The target was a stress response protein from Halococcus.

Target sequence: MNVVVSIDGSDDAFAVLERAVGRARETGDDLTVALVESALDDATTVADRVRETLSEASLEAAIEHVADDGELVELANGERFDRLVVSGGERTPTGKLSFSRTTEFVLMNANVSVTLAR

Starting minibinder sequence: SNIVEELKEVFEEAKAEFKKEAAEEGEEDNSEATLKASHKGDVASVIIYFRGALEFLLHVLKSLIGRVREDEKIAELIIEIIRQ

Folding the sequences together gives this model.
Amino acid sequence: MNVVVSIDGSDDAFAVLERAVGRARETGDDLTVALVESALDDATTVADRVRETLSEASLEAAIEHVADDGELVELANGERFDRLVVSGGERTPTGKLSFSRTTEFVLMNANVSVTLAR
Amino acid sequence: SNIVEELKEVFEEAKAEFKKEAAEEGEEDNSEATLKASHKGDVASVIIYFRGALEFLLHVLKSLIGRVREDEKIAELIIEIIRQ
Repeated sequence: MNVVVSIDGSDDAFAVLERAVGRARETGDDLTVALVESALDDATTVADRVRETLSEASLEAAIEHVADDGELVELANGERFDRLVVSGGERTPTGKLSFSRTTEFVLMNANVSVTLAR
Repeated sequence: SNIVEELKEVFEEAKAEFKKEAAEEGEEDNSEATLKASHKGDVASVIIYFRGALEFLLHVLKSLIGRVREDEKIAELIIEIIRQ
């Protein structure tokens, strides 16, 4: 199975990445990591941390940069991928479930299976 | 304890809630959806067959996701949306 995991600026992005990496190791799925540039303050630092996470897990995965949520969905909806992994949201101080802009856009627009991870 | 049954209940309640709110606002809403749910280990999975307004779909999805996050035994929710 061909899986793409998105990294936006959400606080749990790296926890999500680590879970996606662990799943890929268990299943043998092909993993790609997509960095959503418009959601990131410093995409270079994020890319370096992604490479470190992959290296520590001994997993080879492609790293791709997309400009925004629209390009993420175009990438994921292409014939290359079967599943898109995104953050499952976070609770606000009042306890309500809040999704990142990327997660909401994906839920409204992706044509492939979407995994919400936590 | 039975996450699949709870997801089906939440799904029906969420649909009804959206339809009621739309009717109270004088809005006509013709959205339709059906759910298939399963789980294996710490992964829950849903397939939603959907047509209609995206706000309806988002409302239903937020309710399902909220329920999954309350279940400490479930680490992931896999969602497939089949648009009709």

All structures and outcomes below were computed from models of the binding interface, not measured.

## Round 1: K62V

The K62V variant looked about equal to the starting design in predicted binding, and the start remained the incumbent. In binder helix 2, K62 had rested against target F99 and formed a salt bridge with target E104. Valine kept only the F99 contact, which suggested that the salt bridge contributed little.

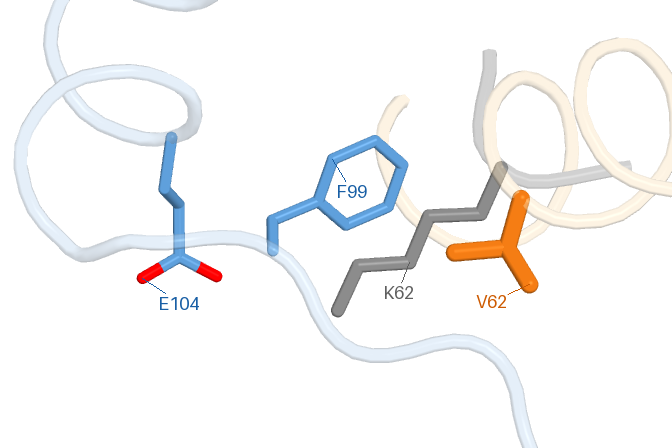
Binder K62V beside target F99 and E104, with the old side chain in gray, the new one in orange and target residues in blue. Throughout, dashed lines are the polar contacts of just the one model drawn; the text follows the consensus of the predictions, so the two can differ.

## Round 2: L61P and E76K

The predicted effect of L61P with E76K on binding was strongly negative, and neither was kept. Binder L61 had packed against target L107, while binder E76 met target R19 and T115 and paired with R23. The variant could not be placed reliably. Proline may have distorted helix 2, and lysine may have been repelled by the arginines, but the effects were not separated.

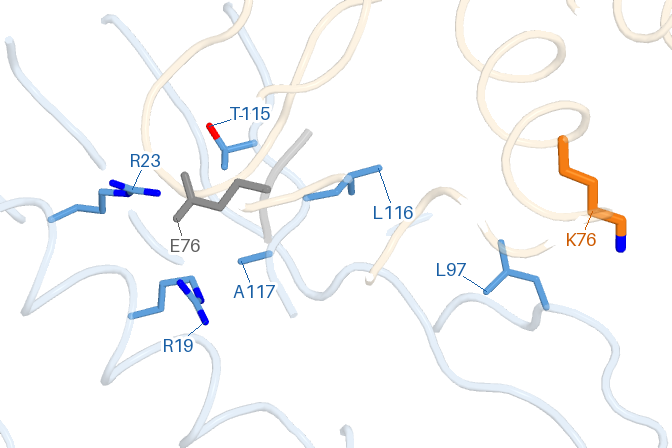
Binder E76K, overlaid on the earlier design's pose, near target R19, R23 and T115.

## Round 3: V10A

The model suggested that V10A had little effect on recognition of the target, and the incumbent stood. Neither valine nor alanine at this position in binder helix 1 made a consistent target contact, so the smaller side chain apparently left the interface undisturbed.

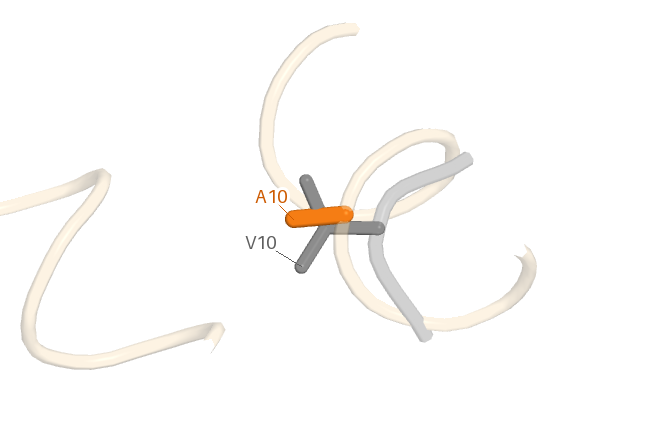
Binder V10A, with no target residue near enough to be drawn.

## Round 4: D42N and R83L

According to the model, D42N with R83L probably impaired recognition, and the pair was dropped. Binder loop residue D42 had formed a salt bridge with target R23, and binder R83 had hydrogen-bonded to the backbone of target M108. Asparagine lacks the charge and leucine the side-chain donor for these interactions, although the variant's uncertain placement left that explanation tentative.

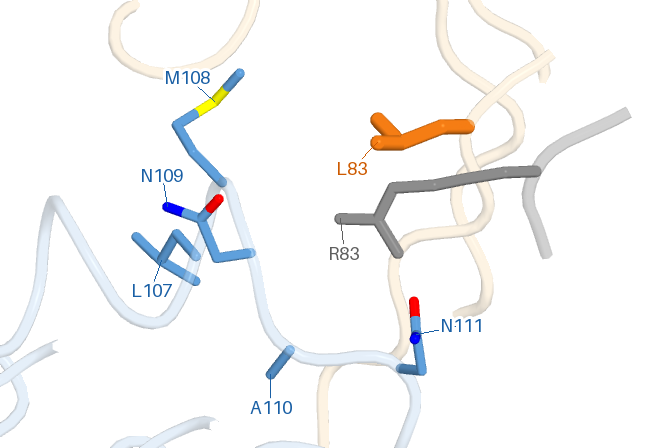
Binder R83L beside the target segment from L107 to N111.

## Round 5: A75L and R83M

With A75L and R83M applied, contact with the target was expected to weaken sharply, so the incumbent was retained. A75, in binder strand 3, had only grazed target R19 and L116 to R118. Leucine may have crowded that spot, and methionine could not supply the arginine's hydrogen bond to target M108. No dependable pose emerged to distinguish these possibilities.

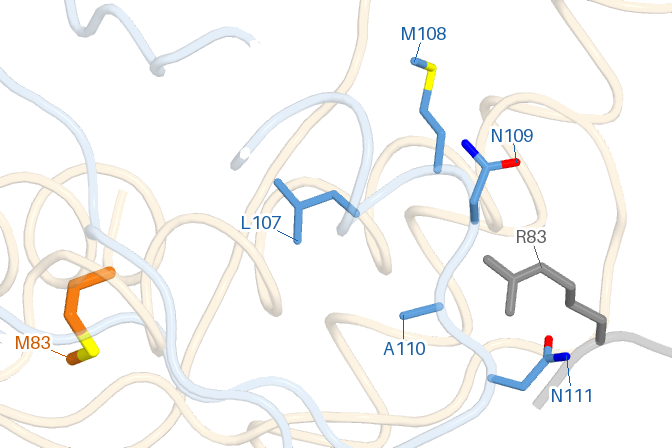
Binder R83M, overlaid on the earlier design's pose, beside target L107 to N111.

## Round 6: I79N

Once I79N was introduced, the design became a much weaker binder in the prediction and was set aside. Binder I79 had paired its backbone with target V114 and laid its side chain against target L116. With asparagine, the model found no convincing bound arrangement. A polar amide probably suited this hydrophobic contact poorly, and asparagine also favors strand geometry less than isoleucine does.

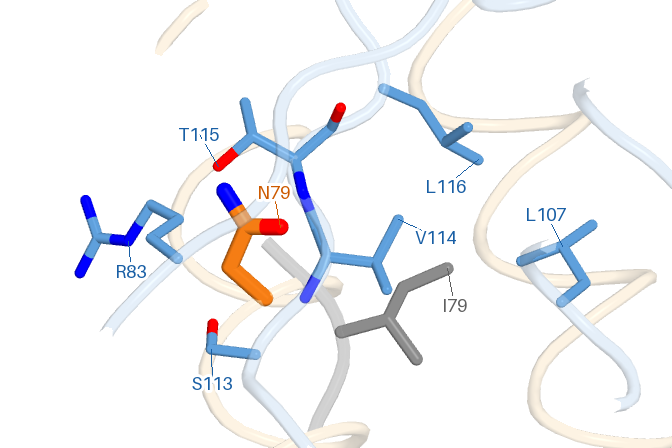
Binder I79N, overlaid on the earlier design's pose, near target V114, T115 and L116.

## Round 7: L54N and E80L

The variant carrying L54N and E80L looked like a large improvement in predicted binding and became the incumbent. Binder L54 had only brushed target M108, whereas N54 packed against it, now joined by its helix 2 neighbors L57 and L58. In strand 3, binder E80 had lacked a stable contact, while L80 lightly touched target N111, V112 and S113.

Binder G66 also gained a backbone hydrogen bond to target R91, and binder D71 lost one to target R118. Closer seating of the helix around M108 was a plausible cause of the gain, but neither replacement could be credited alone.

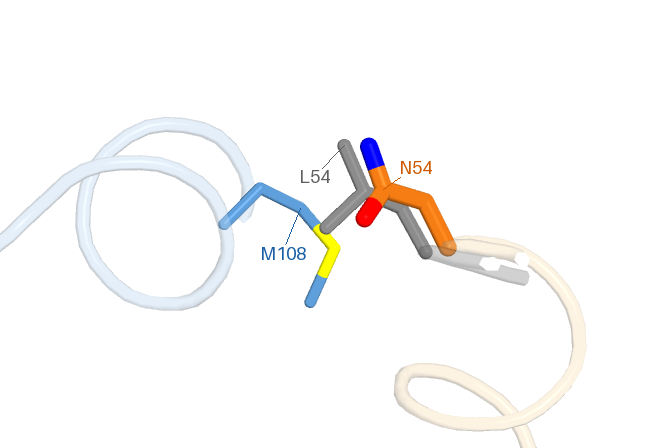
Binder L54N beside target M108.

## Round 8: I74W and E76Q

The computed effect of I74W with E76Q on binding was negative, and the incumbent held. Binder E76 had contacted target R19, R23, T115 and A117, with a salt bridge to R23; glutamine retained only T115. The salt bridge from binder D42 to R23 disappeared too. Binder W74 merely skimmed target R118, where I74 had made a backbone hydrogen bond, and binder V68 lost a similar bond as E72 gained one. Leaving R23 without its acidic partners probably contributed.

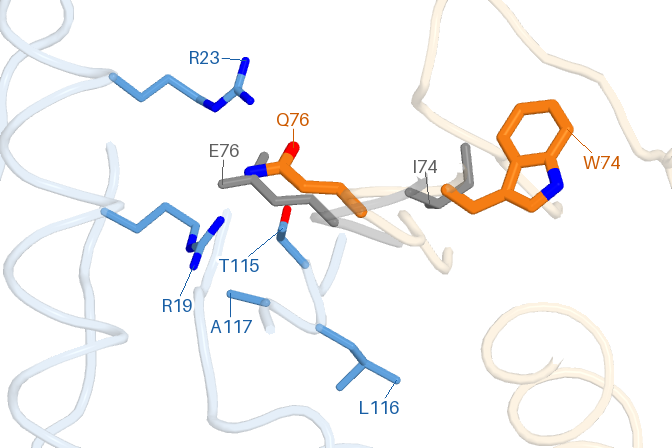
Binder E76Q and I74W, with target R19, R23 and T115 to A117.

## Round 9: E70Q and R83L

The model suggested that E70Q with R83L hindered recognition, and both were discarded. Binder E70 had made marginal contact with target R91 and R118, and glutamine kept only that with R91. The clearer change was at binder R83, which had hydrogen-bonded to the backbone of target M108 and A110. Leucine made no lasting contact there, a likely source of the decline.

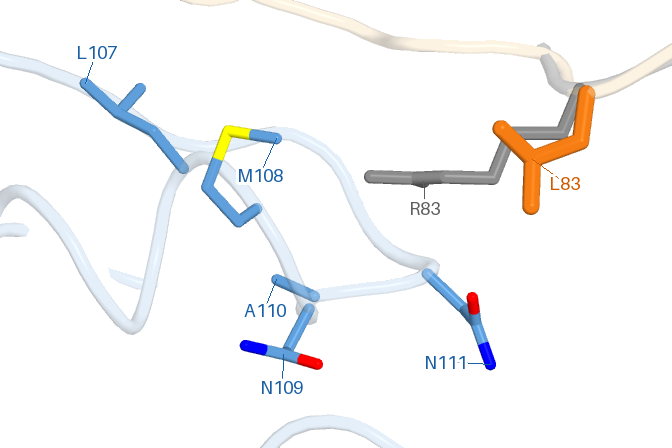
Binder R83L near target M108, A110 and their neighbors.

## Round 10: D42E and E76Q

In the model, D42E with E76Q probably impaired recognition, leaving the incumbent in place. Binder E42 kept the negative charge but no longer engaged target R23, and binder Q76 again touched only target T115. The backbone pairing of binder A75 with target R118 was also lost. Both salt bridges to R23 had likewise vanished in round 8, so the loss at position 42 could not be attributed simply to the longer side chain.

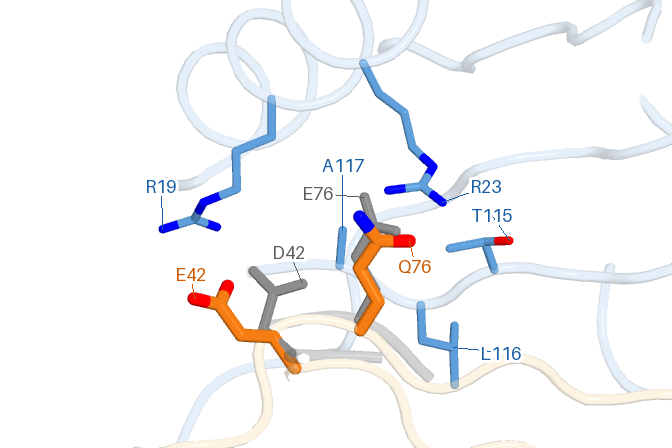
Binder E76Q and D42E, with target R19, R23 and T115.

## Round 11: A75E and I79D

When A75E and I79D were applied, contact with the target was predicted to weaken greatly, and neither was carried forward. Binder E75 stayed against target R19 and added a salt bridge to it, but lost the backbone pairing with target R118. Binder D79 formed a salt bridge with target R83 and a hydrogen bond to target T115, giving up the V114 pairing and L116 packing. The new polar contacts apparently could not compensate for a disrupted strand.

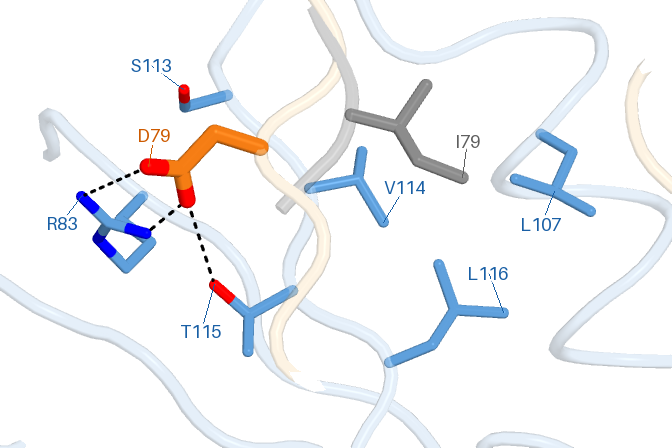
Binder I79D among target R83, V114, T115 and L116.

## Round 12: L58V and I74W

With L58V and I74W introduced, the design became a weaker binder in the model and was not adopted. Binder L58 had reached target E104 and M108, but the shorter valine, also a poorer helix former, reached only M108. Backbone hydrogen bonds from binder positions 74 and 75 to target R118 were lost. Both variants containing W74 lost the bond at that position, hinting that the bulky ring disturbed the loop, though it was never tested alone.

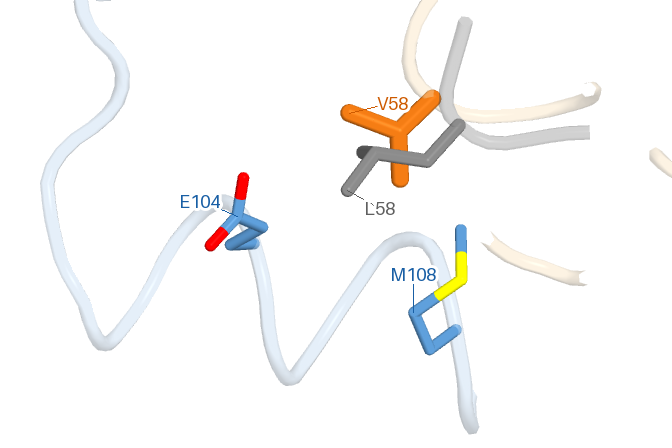
Binder L58V beside target E104 and M108.

## Round 13: R83L

The R83L variant looked like a large step backward in predicted binding, and the incumbent remained. Leucine removed the hydrogen bonds from binder R83 to the backbone of target M108 and A110, while binder D71 regained a backbone bond to target R118. This single replacement supported a role for the arginine in securing the end of strand 3. The contacts did not explain why the penalty was milder alongside E70Q in round 9.

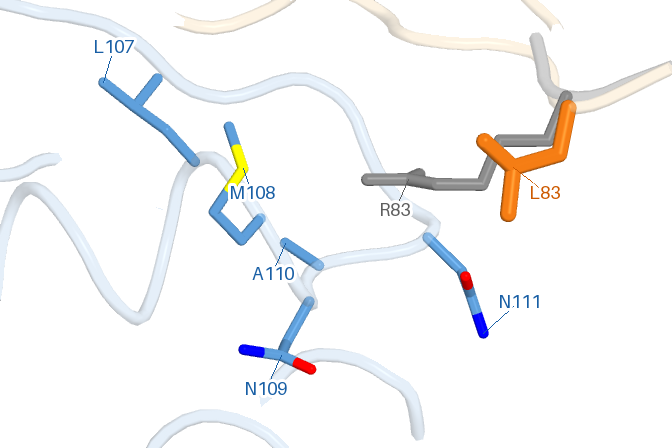
Binder R83L with target L107, M108, N109, A110 and N111.

## Round 14: I81S

The predicted effect of I81S on binding was positive, and the variant became the incumbent. In strand 3, binder I81 had scarcely reached target L107, and serine had no persistent partner. Helix 2, however, gained packing: binder L61 with target F99, binder K62 with target L97, and binder I65 with target G88.

Hydrogen bonds from binder G66, A75 and R83 to target R91, R118 and M108, respectively, were lost. A smaller side chain may have let the helix settle differently, but this mixed exchange did not clearly account for the gain.

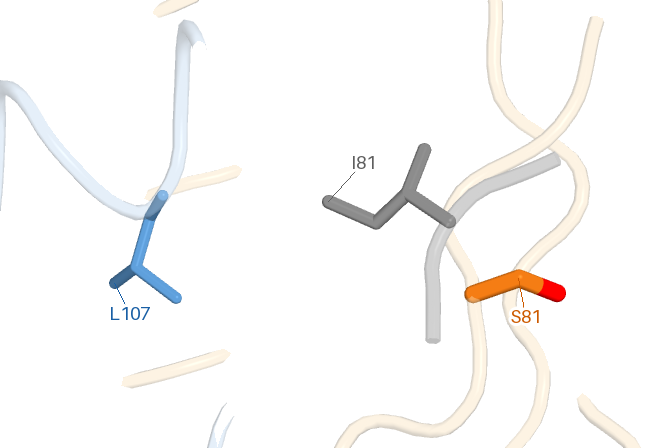
Binder I81S beside target L107.

## Round 15: I65Y and R69E

The model suggested that I65Y with R69E enhanced recognition, and both entered the incumbent. Binder Y65 covered the same target residues as isoleucine: G88, L97, F99 and L116. Binder R69 had hydrogen-bonded to target G89 and R118, whereas E69 formed a salt bridge with target R91. Binder E70 also paired with R91, and binder G66 recovered its backbone bond there.

Binder A75 gained packing against target R19, while binder L57 lost contact with target M108, and binder L58 and L61 with target F99. An aromatic ring on the largely nonpolar patch and an acid beside R91 were both plausible benefits, which this round did not separate.

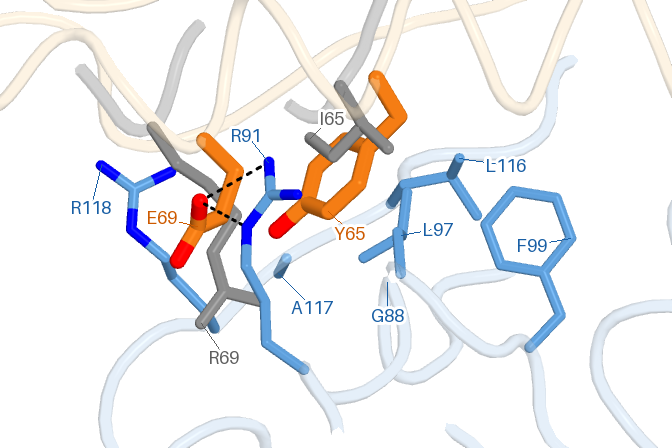
Binder I65Y and R69E, with target G88, R91, L97, F99, L116 and R118.

## Round 16: D71T

According to the model, D71T probably left recognition intact, and the incumbent kept its aspartate. Binder D71 had made a backbone hydrogen bond to target R118, while threonine had no regular contact. This loop bond had come and gone in earlier rounds and appeared dispensable.

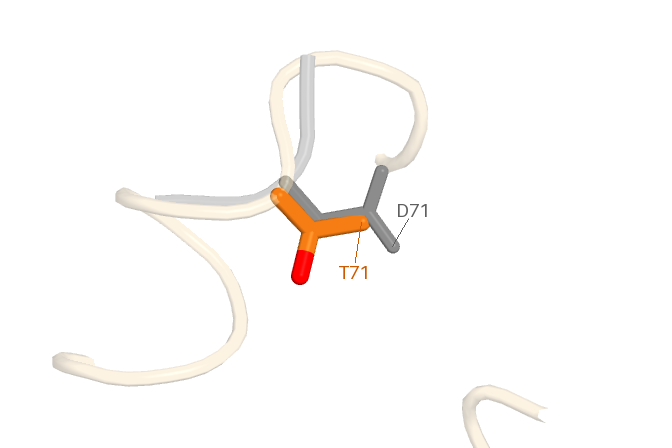
Binder D71T, with no target residue within drawing range.

## Round 17: N54D and E76I

With N54D and E76I applied, contact with the target was expected to weaken, and the pair was rejected. Binder D54 still lay against target M108. Binder I76 packed against target R19, R23, T115 and A117, more broadly than the glutamate had, but could not form its salt bridge with R23. Packing seemed a poor substitute for that charge pair, although the new charge at position 54 may also have carried a cost.

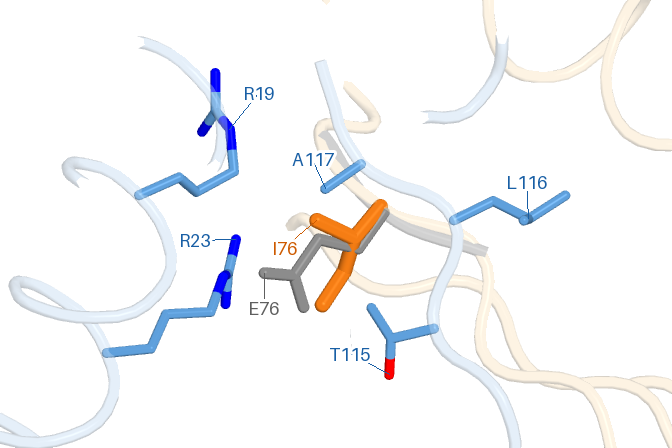
Binder E76I near target R19, R23, T115 and A117.

## Round 18: Y65I

Once Y65I was introduced, the design became a far weaker binder in the prediction, so tyrosine was retained. Binder I65 kept target F99 and L116 and gained L107, but lost G88 and L97. Binder E69 switched its salt bridge from target R91 to R118 and added a backbone bond there. Binder K62 gained contact with target E104, and binder A75 lost its packing against target R19.

This reversal isolated the value of tyrosine in the presence of E69. The ring may have positioned the helix so that E69 could reach R91.

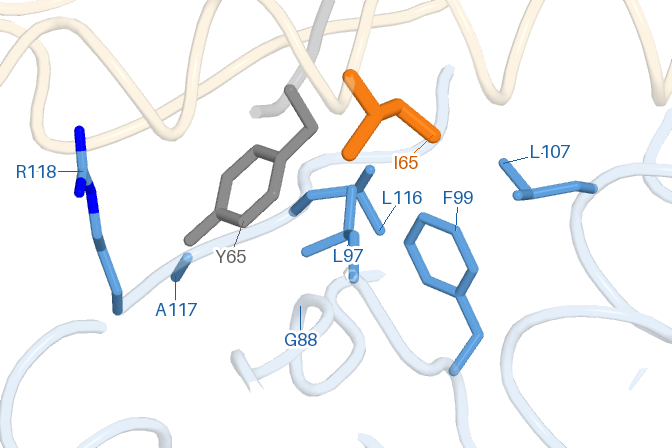
Binder Y65I among target G88, L97, F99, L107 and L116.

## Final design and target preferences

The best design came from round 15 and carried L54N, I65Y, R69E, E80L and I81S. It was predicted to bind far better than the start, with a confidently modelled interface.

Final sequence: SNIVEELKEVFEEAKAEFKKEAAEEGEEDNSEATLKASHKGDVASVIIYFRGANEFLLHVLKSLYGRVEEDEKIAELIILSIRQ

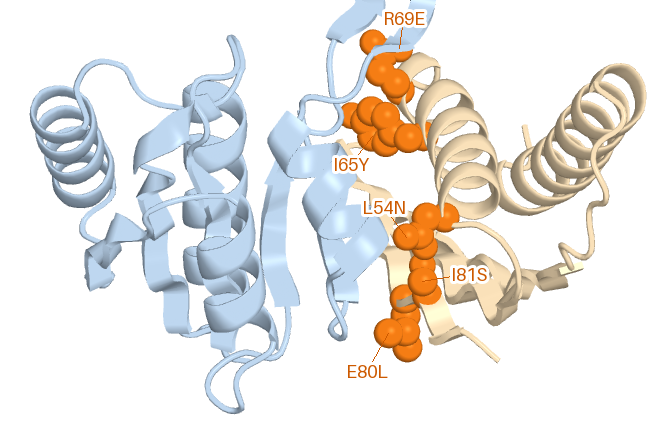
The final complex, with the target in pale blue, the binder in pale orange and side chains that differ from the start as orange spheres.

The predictions favored a binder strand paired with the target's, through backbone bonds from binder L77 and I79 to target L116 and V114, with a hydrophobic side chain at 79. Alongside it, they favored a helix presenting tyrosine at 65 to target G88, L97, F99 and L116, and leucines at 58 and 61 around target L107. Binder N54, against target M108, was supported only jointly with L80, and serine was preferred to isoleucine at 81. Acidic side chains suited the target's arginines: binder D42 and E76 at R23, and binder E69 and E70 at R91 when Y65 was present.

The predictions argued against polar residues at binder position 79 and against variants lacking the acid at 76. They also favored keeping binder R83, although its hydrogen bonds were absent from the final interface. Proline at 61, valine at 58, tryptophan at 74 and larger residues at 75 were disfavored only in combinations, whereas binder positions 10, 62 and 71 tolerated the replacements tried.